# Shaping a minibinder to the N-terminal domain of LUC7

The GST N-terminal domain of the glutathione S-transferase-like protein LUC7, from Fusarium sp., offers a largely nonpolar helical surface bordered by loops and charged side chains. A 77-residue minibinder covers this surface in the models discussed here. Every structure and every judgment of binding comes from computation, not experiment.

Target sequence: PFGRLYSFMPNGRVFKILAAATLNGLEIEITPYQHMVDNKTPEFRAKFPAGKVPAFEGADGLLLPESDAIAQYLAQSGPYSE

Starting binder: HRELILFLANLIQAIMDKLFKYYVKRAAKESGLPTDGDPEDIFFKLSKKDRKRINRIQMPLFRKVLREAIRIHRALN

Predicted starting complex, target first:
Amino acid sequence: PFGRLYSFMPNGRVFKILAAATLNGLEIEITPYQHMVDNKTPEFRAKFPAGKVPAFEGADGLLLPESDAIAQYLAQSGPYSE
Amino acid sequence: HRELILFLANLIQAIMDKLFKYYVKRAAKESGLPTDGDPEDIFFKLSKKDRKRINRIQMPLFRKVLREAIRIHRALN
Repeated sequence: PFGRLYSFMPNGRVFKILAAATLNGLEIEITPYQHMVDNKTPEFRAKFPAGKVPAFEGADGLLLPESDAIAQYLAQSGPYSE
Repeated sequence: HRELILFLANLIQAIMDKLFKYYVKRAAKESGLPTDGDPEDIFFKLSKKDRKRINRIQMPLFRKVLREAIRIHRALN
């Protein structure tokens, strides 16, 4: 997959992310996330200090918080973008 | 291409936001709760049962609007 999305599902903030990935043909794995449990772990906070979802981890190791930034990155990463 | 993708993704988000607002306000009214204010704040004041019901409605609607966005994207490219 192109990357992994950390979020509880459904989450109202993820629709633009899923849409951008799908429109660009990018495969995104959604990692199971338990609200108020997983965002408090040292492992999650090391990657995403704000402790918030949605949060994206690319296959190349890129770490992006914030739904708008994630959607923009996915829209720019497809086979038709330069 | 990226501009069209972002436009469609933001349009889908806007549609889903309006639908969320509608269902949240409807459930709040049925429960005797205030309907003014931020829909997300109101949503978290709803019962767990009402929150689950709203979430179950959202996914089929998202798939429908996404299917139309895919169709538009293909037609314009």

The binder's first helix lies across target Lys16, Ala20, Leu23 and Ala75. Its second reaches target Arg13, and its third runs from target Pro10 past Phe15 to Leu23. Each round mutates the baseline, the best design so far, and is judged against it.

1. Glu40Leu replaces a glutamate in the binder's second helix that forms a salt bridge with target Arg13. With this mutation, predicted binding holds about steady. The leucine rests against target Phe8, so new nonpolar contact may offset the lost charge pair. The starting design remains the baseline.

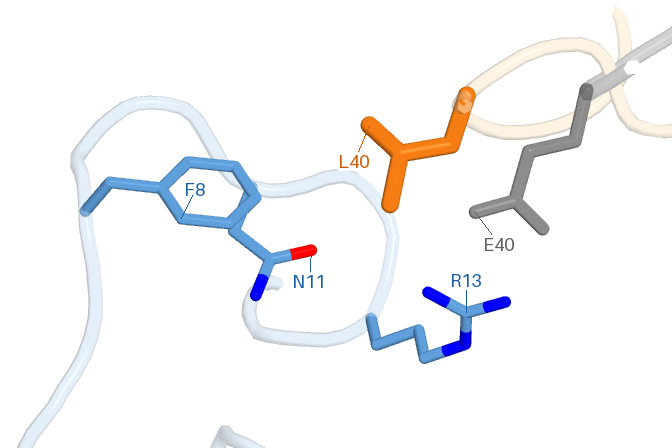
Glu40Leu, with the old side chain in gray, the new one in orange, and target Phe8, Asn11 and Arg13 in blue. In every panel, a dashed line is a polar contact in that particular model; some don't hold up in repeat predictions, and the text doesn't count them.

2. Phe62Tyr adds a hydroxyl to a third-helix ring that lies against target Phe15 and Leu18. As a result, computed affinity changes little. The tyrosine keeps target Phe15 and trades the Leu18 contact for a hydrogen bond to the backbone of Ala19, apparently an even exchange. It is not retained.

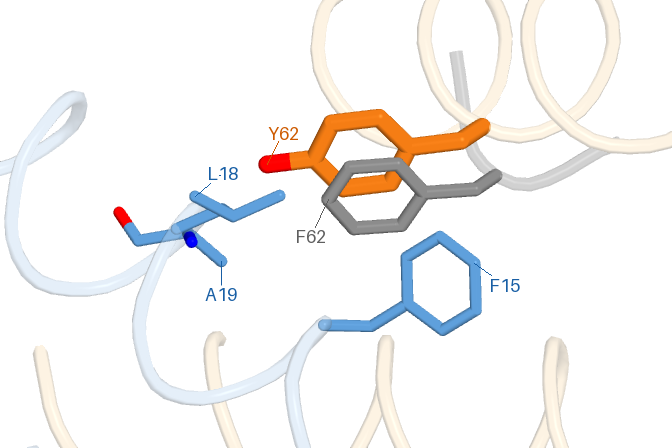
Phe62Tyr beside target Phe15, Leu18 and Ala19.

3. Lys48Glu and Asn55Thr alter the third helix, where the lysine has no lasting contact with the target and the asparagine meets target Pro10. In this variant, modelled recognition is intact. Binder Glu48 also finds no regular partner, Thr55 touches target Met9, and binder Gln58 leaves target Phe15. These shifts seem to be tolerated, but the baseline stays the same.

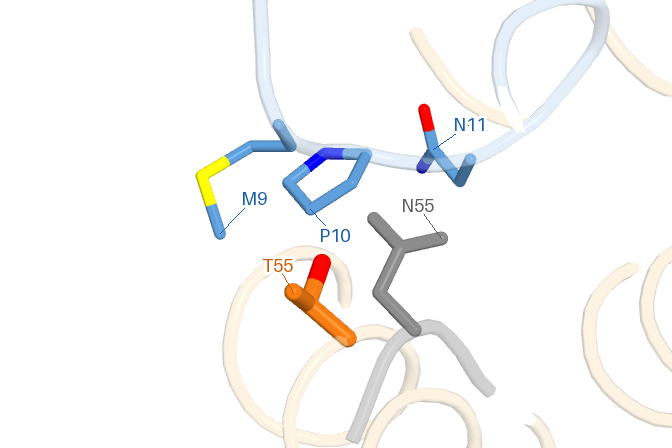
Asn55Thr with target Met9, Pro10 and Asn11.

4. Ala69Trp enlarges a third-helix residue that only grazes target Leu23. With tryptophan, predicted binding weakens sharply. The binder can no longer be placed reliably on the target, so there are no new contacts to interpret. The indole ring may simply need more room than this position offers. Alanine stays.

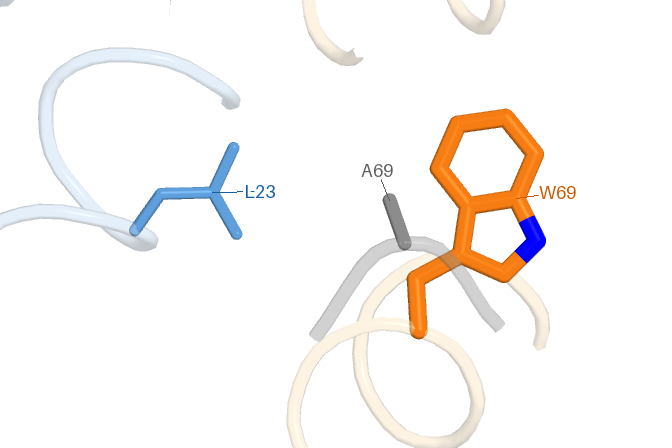
Ala69Trp next to target Leu23.

5. Met59Ile changes a third-helix side chain that brushes target Pro10 and Phe15. As a result, expected affinity is essentially unchanged. Isoleucine makes no persistent contact, which suggests that the methionine's light touch contributes little in this design. The baseline keeps methionine.

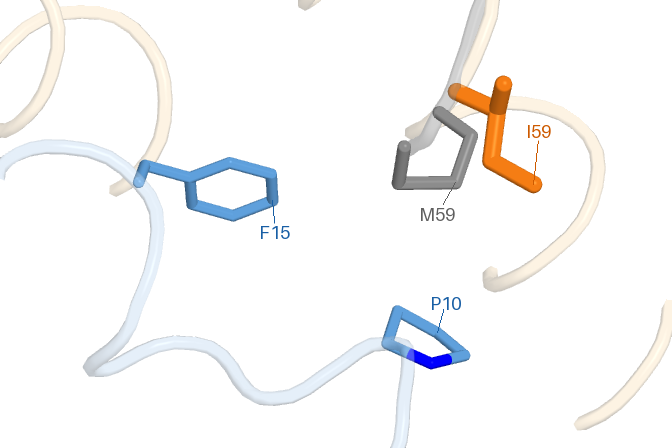
Met59Ile with target Pro10 and Phe15.

6. Lys18Thr removes a charge from the first helix, at a position with no regular partner on the target. In the threonine variant, predicted recognition is much the same. The new residue is equally unengaged, which probably explains the indifference. The mutation is not carried forward.

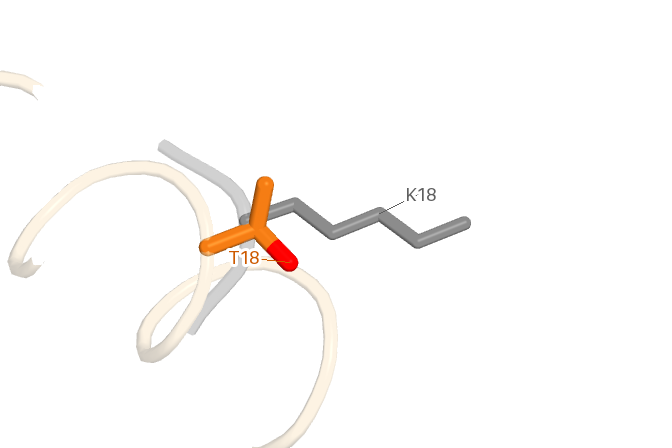
Lys18Thr, with no target residue near enough to be drawn.

7. Ile12Val trims one carbon from a first-helix residue in marginal contact with target Ala19. With valine, predicted binding improves. The side chain now settles against Ala19, and binder Gln58 gains contact with target Pro10. A shorter nonpolar group plausibly lets the helix seat more closely. This variant becomes the baseline.

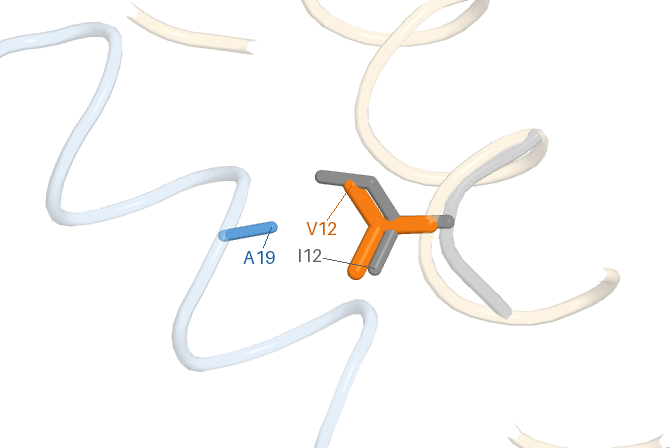
Ile12Val beside target Ala19.

8. Met16Ala shortens a residue one turn farther along the same helix, where it leans on target Phe15. As a result, computed affinity increases. Alanine still touches that ring, and binder Val12 now joins it. Binder Phe20 reaches target Pro10, while binder Gln13 gives up hydrogen bonds to the backbone of target Gly12 and Lys16 and instead rests against Gly12. Removing bulk appears to let neighboring side chains close in. The mutation joins Ile12Val in the baseline.

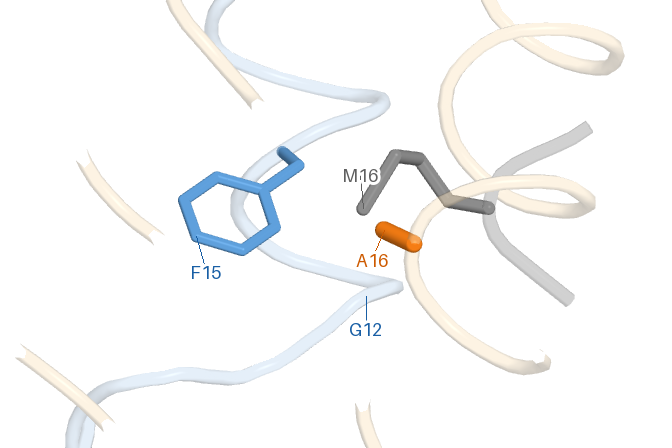
Met16Ala with target Gly12 and Phe15.

9. Asp17Glu lengthens a first-helix acid that just skims target Gly12. In this variant, modelled recognition is far poorer. Glutamate only grazes target Gly12 and Phe15. Binder Gln13 gains hydrogen bonds to the target backbone, but binder Leu6, Leu8 and Val12 lose target Ala71, Leu23 and Phe15, respectively. Since the charge is unchanged, the extra length probably disturbs the seating of the helix. Aspartate stays.

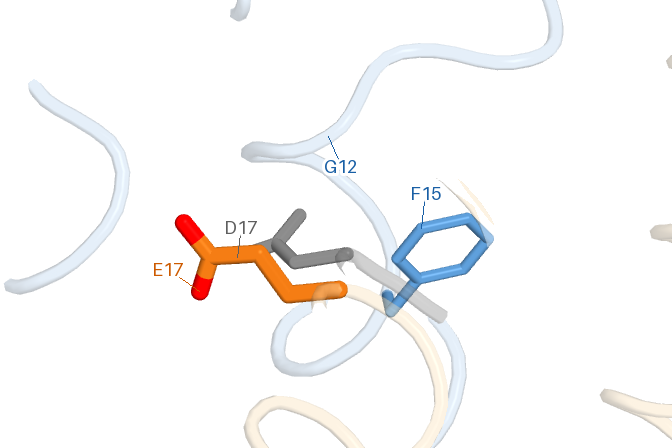
Asp17Glu near target Gly12 and Phe15.

10. Asn10Tyr and Asn55Met replace two binder asparagines. The former, in the first helix, hydrogen bonds to target Lys16; the latter now touches target Met9 and Pro10. With both mutations, predicted binding weakens greatly. Tyrosine lies along target Lys16 and hydrogen bonds to Asp68, and methionine keeps both loop contacts. However, binder Ala9 and Val12 lose target Lys16 and Phe15, respectively. The ring may displace the first helix, though neither mutation is tested alone. Both are dropped.

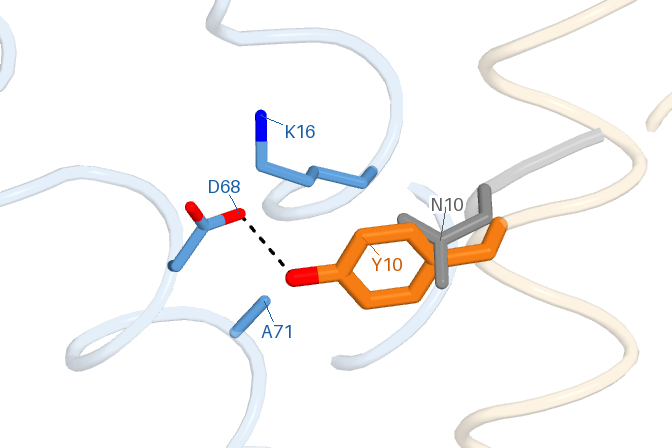
Asn10Tyr with target Lys16, Asp68 and Ala71.

11. Leu6Val shortens a first-helix side chain that spans target Ala71, Gln72 and Ala75. Expected affinity holds after the change. Valine reaches only Gln72, and the hydrogen bond to target Lys16 passes from binder Asn10 to Gln13. The two alanine contacts seem dispensable here, but with no clear gain the baseline keeps leucine.

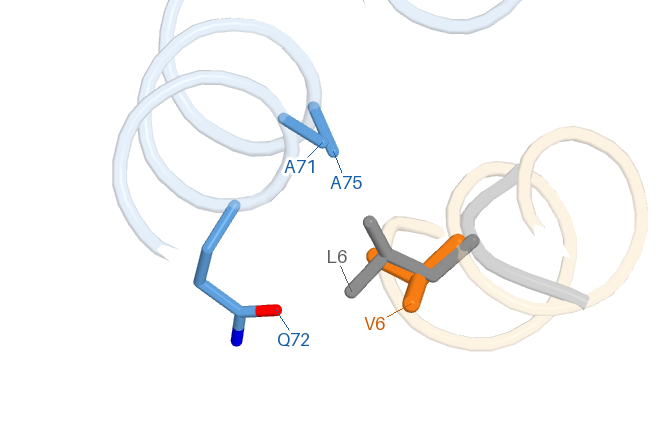
Leu6Val beside target Ala71, Gln72 and Ala75.

12. Gln13Asn shortens a first-helix amide that lies against target Gly12 and Lys16. In the asparagine variant, computed recognition is much poorer. The new residue touches target Phe15 and Lys16 and hydrogen bonds to the latter's backbone. Although the binder's N-terminus gains contacts, its Val12, Asn55 and Gln58 lose target Phe15, Met9 and Pro10, respectively. Accommodating the shorter amide may pull the binder out of position. Glutamine stays.

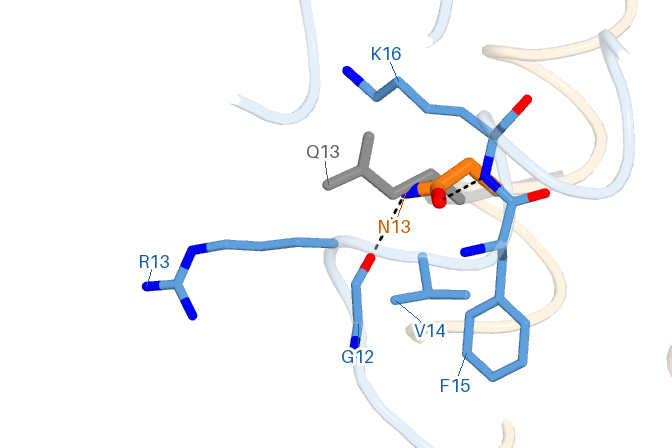
Gln13Asn with target Gly12, Arg13, Val14, Phe15 and Lys16.

13. Phe44Met removes a second-helix ring that sits against target Phe8 and His35. With methionine, predicted binding weakens markedly. Both partners remain in contact, but first-helix packing on target Phe15, Lys16 and Ala71 is partly rearranged or lost. A flexible chain probably cannot brace two aromatic partners as a flat ring does. The baseline is unchanged.

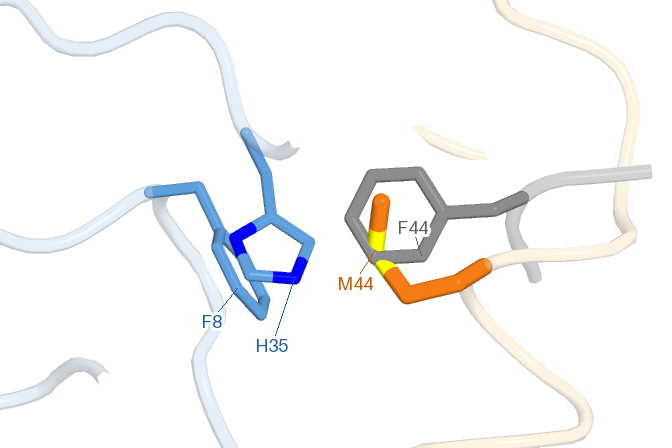
Phe44Met beside target Phe8 and His35.

14. Phe44Lys puts a charge in place of the same ring, next to target Phe8 and His35. As a result, modelled affinity decreases steeply. Lysine keeps only His35, binder Glu40 also loses target Phe8, and binder Val12 leaves target Phe15. Since both neutral and charged chains fare badly, the likely requirement is aromatic shape. Phenylalanine stays.

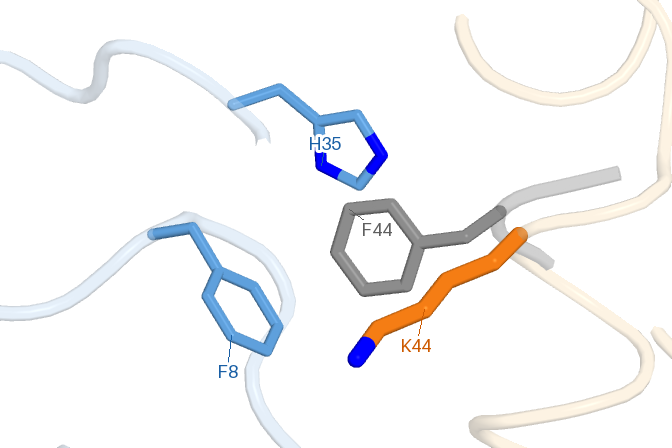
Phe44Lys beside target Phe8 and His35.

15. Asn55Thr and Gln58Ile alter third-helix residues that both touch target Pro10, with the asparagine also reaching Met9. In this variant, predicted recognition is far poorer. Threonine keeps only Pro10, isoleucine merely brushes target Phe15, and binder Val12 and Met59 lose that ring. Threonine is tolerated in round 3, so suspicion falls on the beta-branched isoleucine or on the pairing, although the baseline has since changed. Neither mutation is kept.

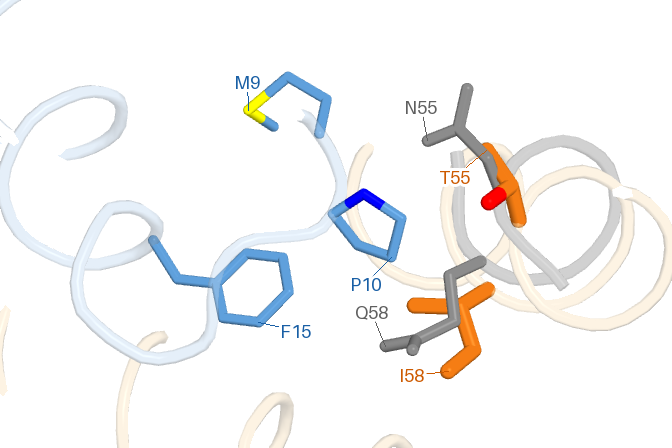
Asn55Thr and Gln58Ile with target Met9, Pro10 and Phe15.

16. Ile5Phe introduces a ring early in the first helix, where isoleucine nestles among target Ala20, Leu23 and Ala75. With this mutation, computed binding weakens drastically. No dependable arrangement of the complex emerges. The space between the target's helices is probably too tight for phenylalanine, and isoleucine remains.

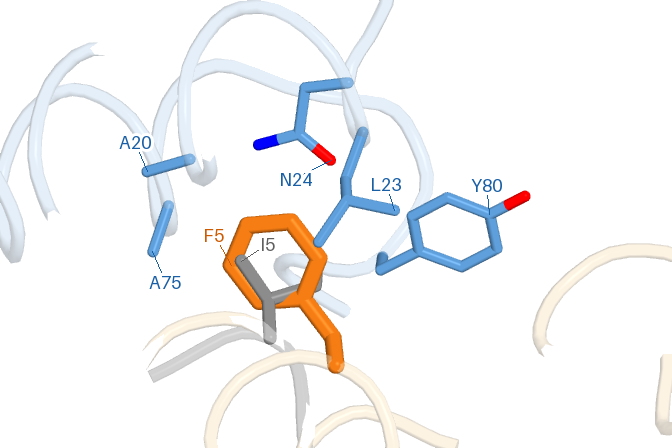
Ile5Phe with target Ala20, Leu23, Asn24, Ala75 and Tyr80.

17. His1Ser changes the binder's N-terminal residue, which has no stable target contact in the baseline, and Gln58Leu changes a third-helix neighbor of target Pro10. As a result, predicted affinity increases greatly. Binder Ser1 forms main-chain hydrogen bonds with the backbone of target Tyr80 and Glu82, as binder Arg2 does with target Ser81. The leucine keeps Pro10, and binder Asn55 hydrogen bonds to the backbone of target Met9, although binder Ala16 leaves target Phe15. Serine may let the terminus align with the loop, and leucine may better suit the nonpolar proline ring, but their contributions cannot be separated. Both enter the baseline.

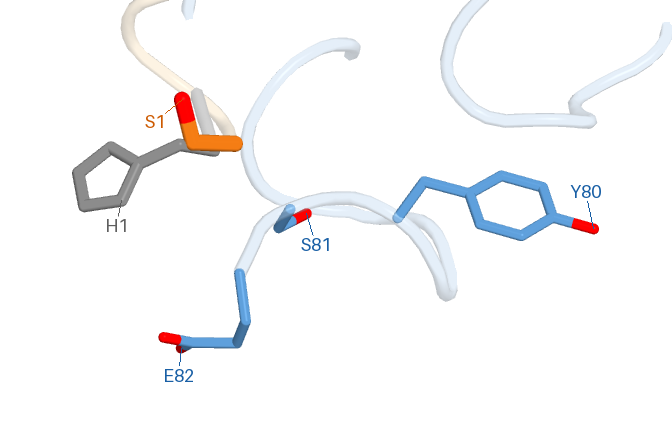
His1Ser beside target Tyr80, Ser81 and Glu82.

18. Leu8Val and Ala9Met change adjacent first-helix residues, the leucine touching target Leu23 and the alanine target Lys16 and Ala20. In this variant, modelled recognition is much poorer. Valine keeps Leu23, methionine exchanges target Ala20 for Ala71, and binder Ser1 loses its backbone bonds to the target. The long methionine may wedge the helices apart, though the valine could share the blame. Both are discarded.

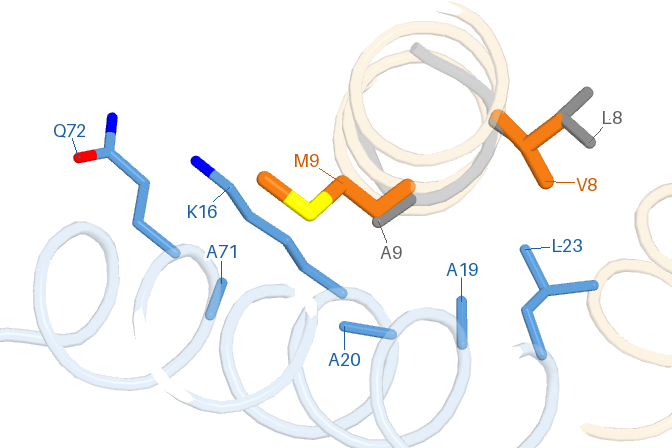
Leu8Val and Ala9Met with target Lys16, Ala19, Ala20, Leu23, Ala71 and Gln72.

19. Ile5Thr puts a smaller, polar residue where isoleucine now meets target Ala20, Leu23, Asn24 and Ala75. With threonine, predicted binding weakens severely. It keeps all these partners and adds a hydrogen bond to Asn24, but binder Leu6, Leu8 and Ala9 lose target Ala71, Leu23 and Lys16, respectively. The new bond apparently cannot repay the loss of hydrophobic filling. Together with round 16, this suggests that both size and polarity matter here. The baseline stands.

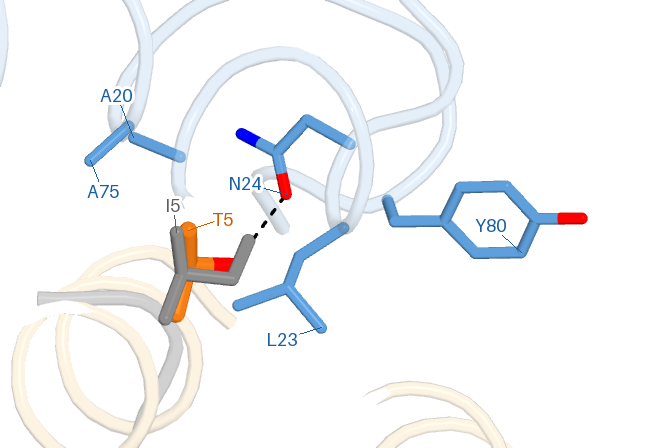
Ile5Thr with target Ala20, Leu23, Asn24, Ala75 and Tyr80.

The best design is the round 17 variant, carrying His1Ser, Ile12Val, Met16Ala and Gln58Leu. Its interface is modelled with confidence, and its predicted binding is far better than that of the starting design.

Final binder: SRELILFLANLVQAIADKLFKYYVKRAAKESGLPTDGDPEDIFFKLSKKDRKRINRILMPLFRKVLREAIRIHRALN

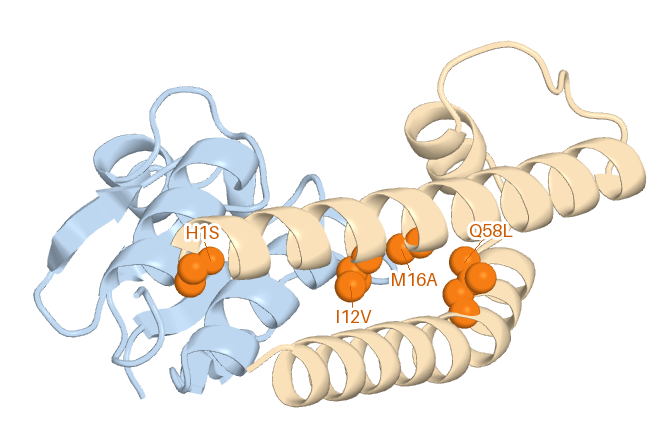
The final complex, with the target in pale blue, the binder in pale orange, and side chains that differ from the start as orange spheres.

Against this target, the predictions favor a closely fitted first helix. Binder Ile5 supplies a medium-sized aliphatic group among target Ala20, Leu23 and Ala75. Farther along, compact residues are preferred: valine at binder position 12, against target Phe15 and Ala19, alanine at 16, and probably alanine at 9. Many of the variants predicted to bind poorly lose the contact between binder Val12 and target Phe15. Polar residues need a suitable length too, with glutamine favored at binder position 13, beside target Lys16, and aspartate at 17.

Around that helix, the models favor an aromatic ring at binder position 44 against target Phe8 and His35. They also favor the combination of binder Ser1, pairing with the target backbone at Tyr80 and Glu82, and binder Leu58 on target Pro10. Binder Met59, Phe62, Leu66 and Ile70 extend the nonpolar cover from target Pro10 to Leu23. Binder positions 6, 18, 40, 59 and 62 each tolerate the substitution tried.

The predictions argue against large rings at binder positions 5 and 69, a small polar residue at 5, flexible chains at 44, a shorter amide at 13 and a longer acid at 17. Methionine at 9, tyrosine at 10 and isoleucine at 58 are also suspect, though each is seen only in a double mutant. An extra hydrogen bond is not expected to help if it comes at the cost of the close packing around it.